The target is a DUF3717 domain-containing protein from an unclassified Duganella.

Target sequence: MSERIEVLQLEAWINRLRAAQPPEAAELSEPLQVLAELYGRMIYAGQSAVELADLGEAQRALLRRLAADAPAMGPT

Starting minibinder: MTDEEAKEIIRNMSDEELDELIEMLEEYAKKAPLLKEIVKELKEYQPNPESKKEAKDVLIMWPGLAKVFLEAMQ

A model of the two together, with the target as the first chain:
């Protein structure tokens, strides 16, 4: 089974992490920065999905942690 | 490019370069709901020359995203 990340899934994770941060935060957390870069690369390339196998080890580790660490409730 | 480099580029952007970046983002945002939200915020600041700093502040919060498009501009 190959895992892939769709661009809409990235948006959901980004939105979830944004909602968890204080609105006055001047800096995005490091996970948000990594997701935002991947998101931008996918959008620029016109890709709707990317294979986890094509990502760096650090990116895969982050995405696995986010999937395991999902909030109990979705966004507001 | 690094996140710090992207921030520095954005801080030093001319008004014209900033407009080009926002227009590029707007084009890509048509099929990307989250980017569309960011662009909407940028577009609220774009018409007012006094608000260019606020537009830059929004972009600087997103250096990972912005640097992809900055590289495309260069």
């Amino acid at each position: 089974m190959s895992e892939r990340i769709e661009v809409l899934q990235l948006e959901a994770w980004i939105n979830r992490l944004r909602a968890a941060q204080p609105p006055e935060a001047a800096e995005l957390s490091e996970p948000l920065q990594v997701l935002a870069e991947l998101y931008g690369r996918m959008i620029y390339a016109g890709q709707s999905a990317v294979e986890l196998a094509d990502l760096g080890e650090a990116q895969r580790a982050l995405l696995r942690r986010l999937a395991a660490d999902a909030p109990a409730m979705g966004p507001t | 490019m690094t996140d710090e480099e992207a921030k520095e580029i954005i801080r030093n952007m001319s008004d014209e370069e900033l407009d080009e970046l926002i227009e590029m983002l707007e084009e890509y945002a048509k099929k990307a709901p989250l980017l569309k939200e960011i662009v909407k915020e940028l577009k609220e600041y774009q018409p007012n020359p006094e608000s260019k700093k606020e537009a830059k502040d929004v972009l600087i919060m997103w250096p990972g995203l912005a640097k992809v498009f900055l590289e495309a501009m260069q």

All structures and outcomes here are computational predictions, assessed at the binding interface rather than measured.

## Mutant 1: Leu34 and Phe69

The binder takes Leu34→Ile and Phe69→Val. Leu34 lies against target Glu11, Ile14 and Tyr39, its backbone hydrogen-bonded to Glu11, while Phe69 covers target Gly40 and Tyr44. Predicted binding is weaker than for the starting design. Ile34 keeps its neighbours but loses the hydrogen bond, and Val69 seems too short to reach the target. Either could be responsible.

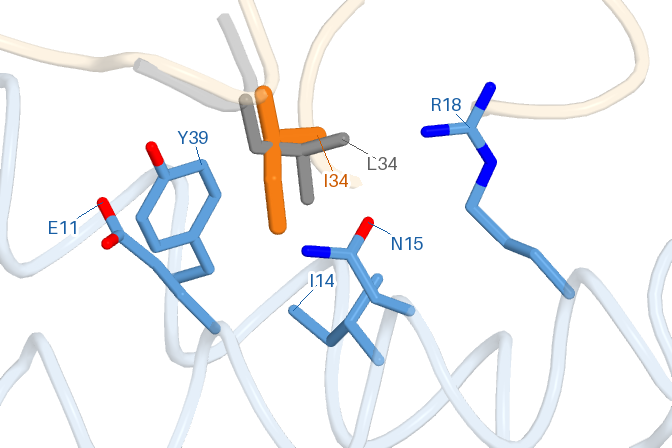
Leu34→Ile, with the old side chain gray, the new one orange, and target residues including Glu11, Ile14 and Tyr39 blue. The close-ups each come from a single predicted structure, whose polar contacts are dashed; only those that persist from model to model count as bonds in the text.

## Mutant 2: Tyr28 and Leu35

Tyr28→Ile replaces a ring resting on target Ile43 and Tyr44, and Leu35→Phe a residue that touches target Tyr39 and hydrogen-bonds to it through the backbone. The result is a predicted loss. Ile28 misses Tyr44, Phe35 lacks the hydrogen bond, and binder Pro33 and Leu34 leave target Glu11, suggesting that the binder's third helix shifts.

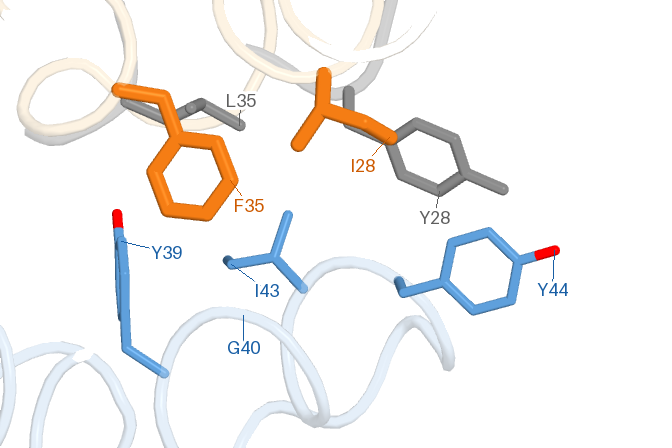
Leu35→Phe and Tyr28→Ile beside target Tyr39, Gly40, Ile43 and Tyr44.

## Mutant 3: Asp3, Ala32, Leu34 and Leu65

Leu34→Ile returns with Asp3→Glu, Ala32→Arg and Leu65→Phe. Asp3 sits near the like-charged target Glu37, Ala32 touches target Ile43, and Leu65 meets target Ala36. Predicted binding is reduced. Arg32 and Phe65 cover more surface, but the like charges remain close and the backbone hydrogen bonds from binder positions 34 and 35 disappear, which may outweigh the extra packing.

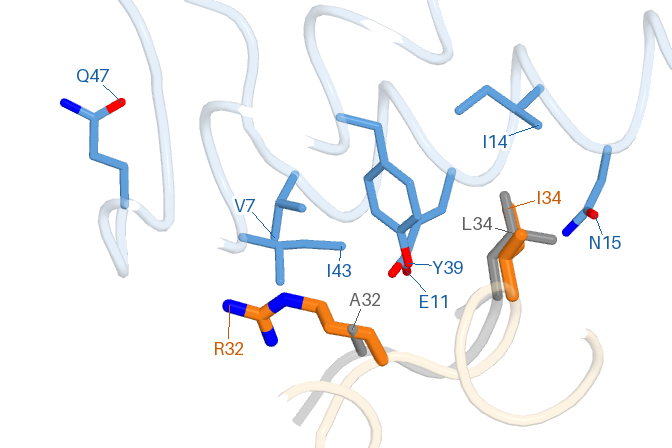
Leu34→Ile and Ala32→Arg among target Val7, Glu11, Tyr39 and Ile43.

## Mutant 4: Ala32

Ala32→Ser adds a hydroxyl to the binder loop beside target Ile43. Predicted binding is essentially unchanged. The serine hydrogen-bonds to target Tyr39 while binder Leu35 loses its hold on that residue, so it looks like an even trade. The starting design remains the best so far.

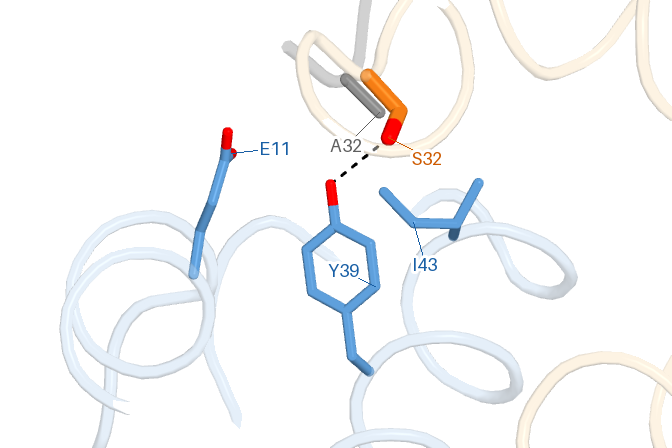
Ala32→Ser with target Glu11, Tyr39 and Ile43.

## Mutant 5: Pro63

Pro63→Arg replaces a residue in the binder's fourth helix that only grazes target Gln33. Predicted binding is improved, making this the best design so far. Arg63 forms a salt bridge with Glu27 in a target loop, and binder Met61 gains packing against target Leu28 and a backbone hydrogen bond to Gln33. Charge pairing probably helps, and removing proline may also let the backbone settle.

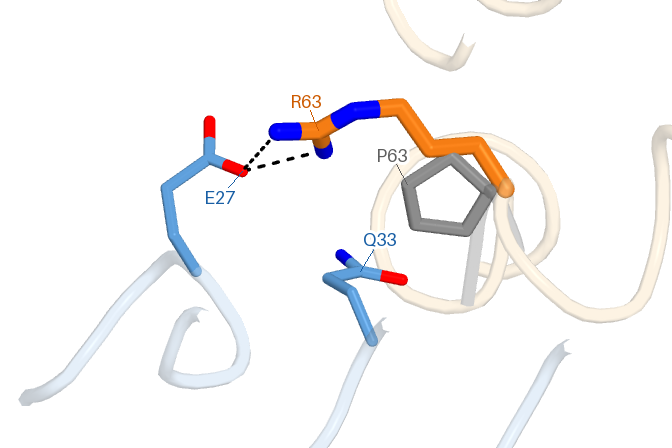
Pro63→Arg near target Glu27 and Gln33.

## Mutant 6: Val68

Val68→Trp enlarges a binder side chain lying against target Gly40, Arg41 and Tyr44. Predicted binding stays about level with the best design so far, and the substitution is dropped. Tryptophan keeps those contacts and hydrogen-bonds to the backbone of target Glu37, but small losses elsewhere may cancel any benefit.

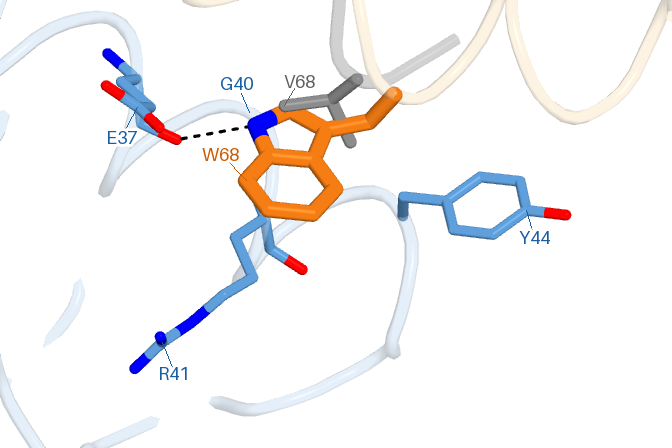
Val68→Trp against target Glu37, Gly40, Arg41 and Tyr44.

## Mutant 7: Gly64 and Val68

Val68→Ala trims the same valine, while Gly64→His replaces a glycine whose backbone hydrogen-bonds to target Gln33. The pair is predicted to boost binding, and both are carried forward. His64 lies across target Gln33 and Glu37, Ala68 touches only target Tyr44, and binder Leu65 reaches target Gly40. The helices may fit together better, though neither substitution can be credited alone.

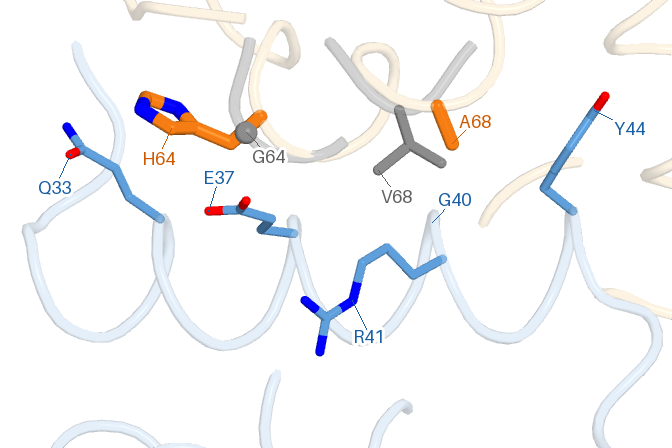
Val68→Ala and Gly64→His along target Gln33, Glu37, Gly40 and Tyr44.

## Mutant 8: Arg63

Arg63→Trp puts an aromatic ring in place of the binder's partner for target Glu27. Predicted binding is weaker, so arginine stays. Tryptophan finds no lasting contact, which suggests that the earlier gain came from the salt bridge and not merely from removing proline.

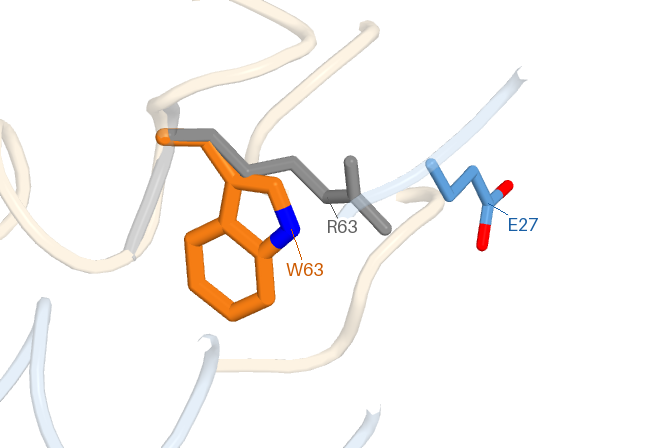
Arg63→Trp beside target Glu27.

## Mutant 9: Ala32

Ala32→Arg, next to target Ile43, is now made alone. There is no clear predicted gain or loss, and alanine is retained. Arg32 extends to target Val7 and Tyr39 and forms a salt bridge with target Glu11, but binder Leu34 loses its backbone hydrogen bond to that glutamate. Again, one interaction seems to replace another.

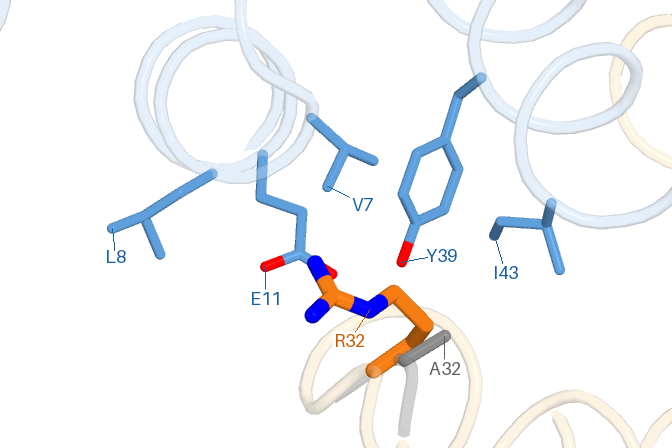
Ala32→Arg with target Val7, Glu11, Tyr39 and Ile43.

## Mutant 10: Tyr28, Ala32, Ala55 and Met61

This mutant combines Tyr28→His, Ala32→Ser, Ala55→Leu and Met61→Lys. Tyr28 contacts target Ile43 and Tyr44, Ala32 shares Ile43, Met61 touches target Leu28, and Ala55 has no stable partner on the target. Predicted binding is stronger, and all four enter the best design so far.

Lys61 keeps Leu28, adds target Ala26 and hydrogen-bonds to the backbone of target Ala25. His28 preserves the ring contacts, Ser32 hydrogen-bonds to target Tyr39, and Leu55 stays off the interface. Lysine plausibly suits the target loop, offering a nonpolar stem and a hydrogen-bonding tip, but its contribution is not isolated.

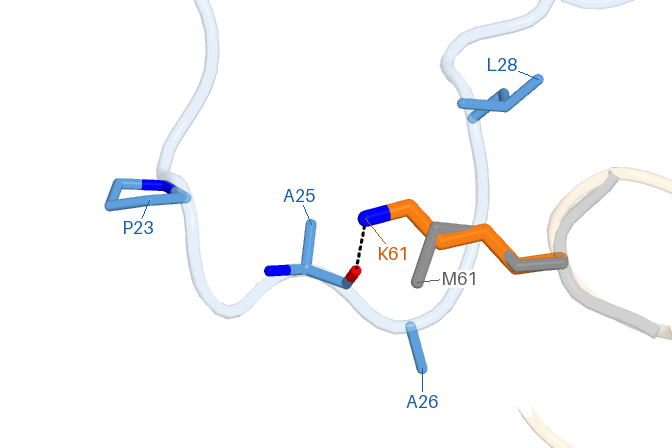
Met61→Lys beside target Pro23, Ala25, Ala26 and Leu28.

## Mutant 11: Ala66 and Ala72

Ala66→Phe alters a binder position without persistent target contact, and Ala72→Glu one touching target Tyr44. Predicted binding hardly moves, and neither is kept. Phe66 still does not engage the target. Glu72 hydrogen-bonds to Tyr44, perhaps gaining little over bonding to water.

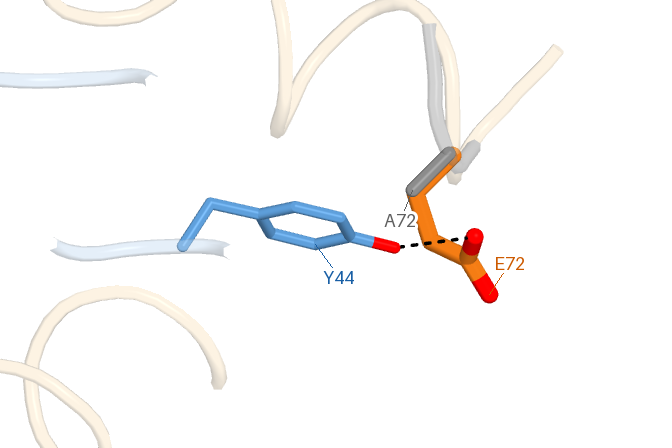
Ala72→Glu next to target Tyr44.

## Mutant 12: Glu37, Arg63, Leu65 and Phe69

The binder receives Glu37→Gln, Arg63→Gly, Leu65→Gln and Phe69→Gln. Its Glu37 and Arg63 form salt bridges with target Arg18 and Glu27 respectively, Leu65 covers target Ala36, Tyr39 and Gly40, and Phe69 meets target Tyr44. The predicted loss is large, and the binder can no longer be placed reliably. Removing charge pairs and hydrophobic packing together probably leaves too little to hold it.

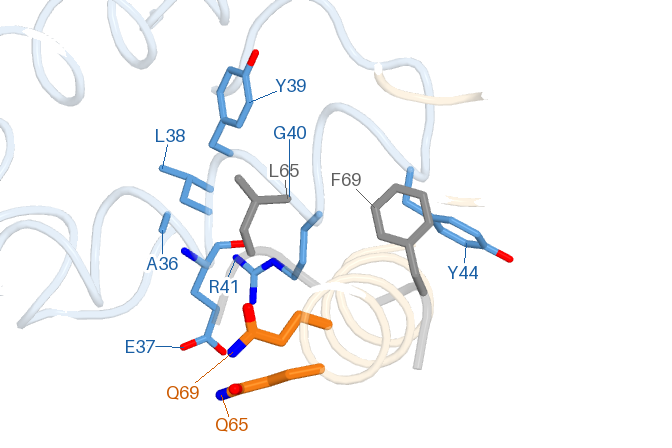
Leu65→Gln and Phe69→Gln, overlaid on the earlier design's pose, near target Ala36, Tyr39, Gly40 and Tyr44.

## Mutant 13: Glu37

Glu37→Pro changes only the binder's partner for target Arg18. This is predicted to diminish binding. The salt bridge goes, and target Glu11 loses its contact with binder Pro33 and its hydrogen bond with binder Leu34. Besides removing the charge, proline probably distorts the third helix.

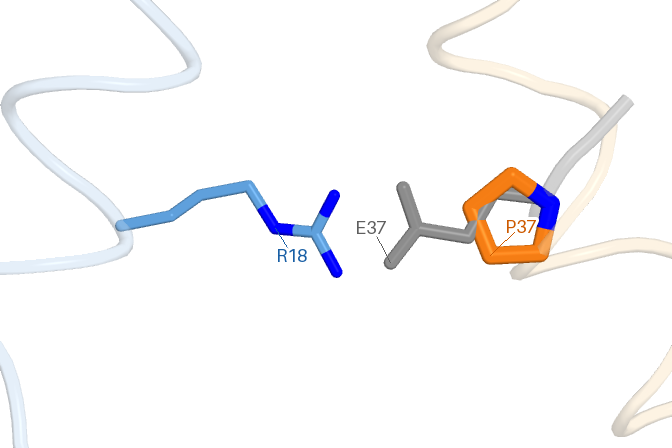
Binder Glu37→Pro opposite target Arg18.

## Mutant 14: Glu37 and His64

Glu37→His replaces that same partner of target Arg18, and His64→Arg the ring lying on Gln33 and Glu37 of the target. Predicted binding is reduced. His37 keeps only a hydrogen bond to Arg18, while Arg64 gains a salt bridge with target Glu37 and nearby binder Leu65 and Ala68 lose some packing. The new charge pair apparently cannot repay these losses.

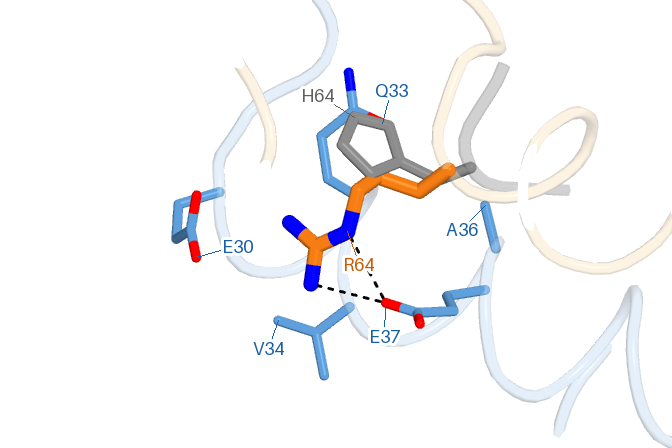
His64→Arg near target Gln33, Ala36 and Glu37.

## Mutant 15: Pro33, Leu35, Leu65 and Phe69

The substitutions are Pro33→Phe, Leu35→Tyr, Leu65→His and Phe69→Leu. Pro33 rests on target Glu11, Leu35 brushes target Tyr39 and Ile43, and Leu65 and Phe69 line the target helix from Ala36 to Tyr44. Predicted binding is much weaker. Tyr35 makes firmer contact, but binder Phe33 and Leu34 both miss Glu11, and His65 trades target Tyr39 and Gly40 for Ile14. Bulk in the third helix and polarity at position 65 may both contribute.

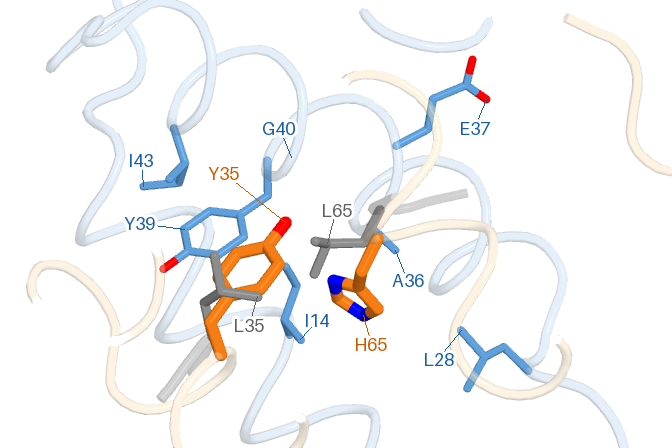
Leu65→His and Leu35→Tyr among target Ile14, Ala36, Tyr39 and Ile43.

## Mutant 16: Lys7, Pro33, Leu34 and Leu35

Lys7→Val accompanies Pro33→Lys, Leu34→Arg and Leu35→Gln. Lys7 only skims target Glu27, while the others face the surface around target Glu11, Ile14, Arg18 and Tyr39. Predicted binding is sharply reduced, with no trustworthy placement from which to read contacts. Polar side chains probably suit this partly hydrophobic patch poorly, and Arg34 could be repelled by target Arg18.

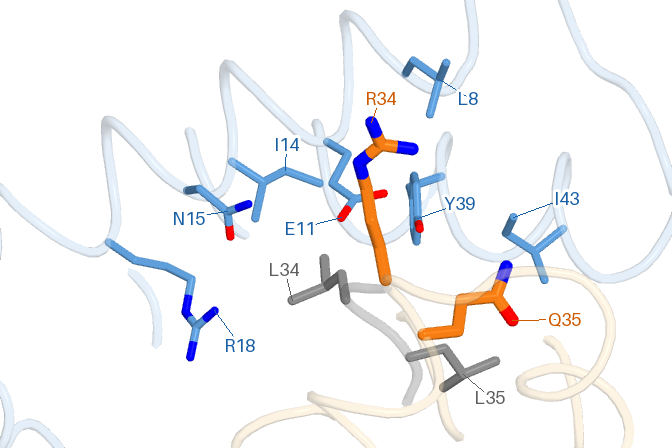
Leu34→Arg and Leu35→Gln, overlaid on the earlier design's pose, near target Glu11, Ile14, Arg18 and Tyr39.

## The final design

Mutant 10 is the best overall, with predicted binding far stronger than at the start and a confidently modelled interface. It carries Tyr28→His, Ala32→Ser, Ala55→Leu, Met61→Lys, Pro63→Arg, Gly64→His and Val68→Ala.

Final sequence: MTDEEAKEIIRNMSDEELDELIEMLEEHAKKSPLLKEIVKELKEYQPNPESKKELKDVLIKWRHLAKAFLEAMQ

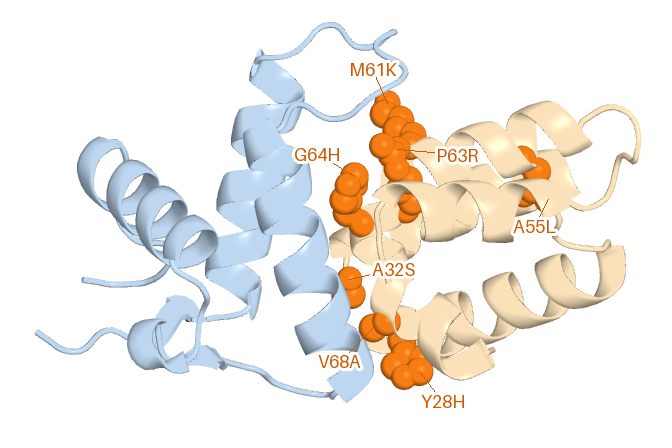
The final complex, with the target pale blue, the binder pale orange, and side chains that differ from the start as orange spheres.

## What this target wants

The predictions favor hydrophobic packing flanked by complementary charges. Binder Leu34 sits against target Ile14 and Tyr39 with its backbone bonded to target Glu11, while binder Leu65 and Phe69 cover the target helix from Ala36 to Tyr44. These are best left nonpolar, although they were only changed in combinations. Single substitutions support an acid at binder position 37 for target Arg18 and, more clearly, arginine at 63 for target Glu27. Binder Trp62, against target Arg18 and Leu28, and binder Lys67, paired with target Glu37, also form part of the interface but were never varied.

The favored combinations give the binder a ring at 28, lysine at 61, histidine at 64 and small residues at 32 and 68. Larger side chains at 32, 68 and 72 add contacts without a predicted gain. The predictions argue against proline at 37, against making the hydrophobic positions polar, and against bulky or charged replacements across positions 33 to 35.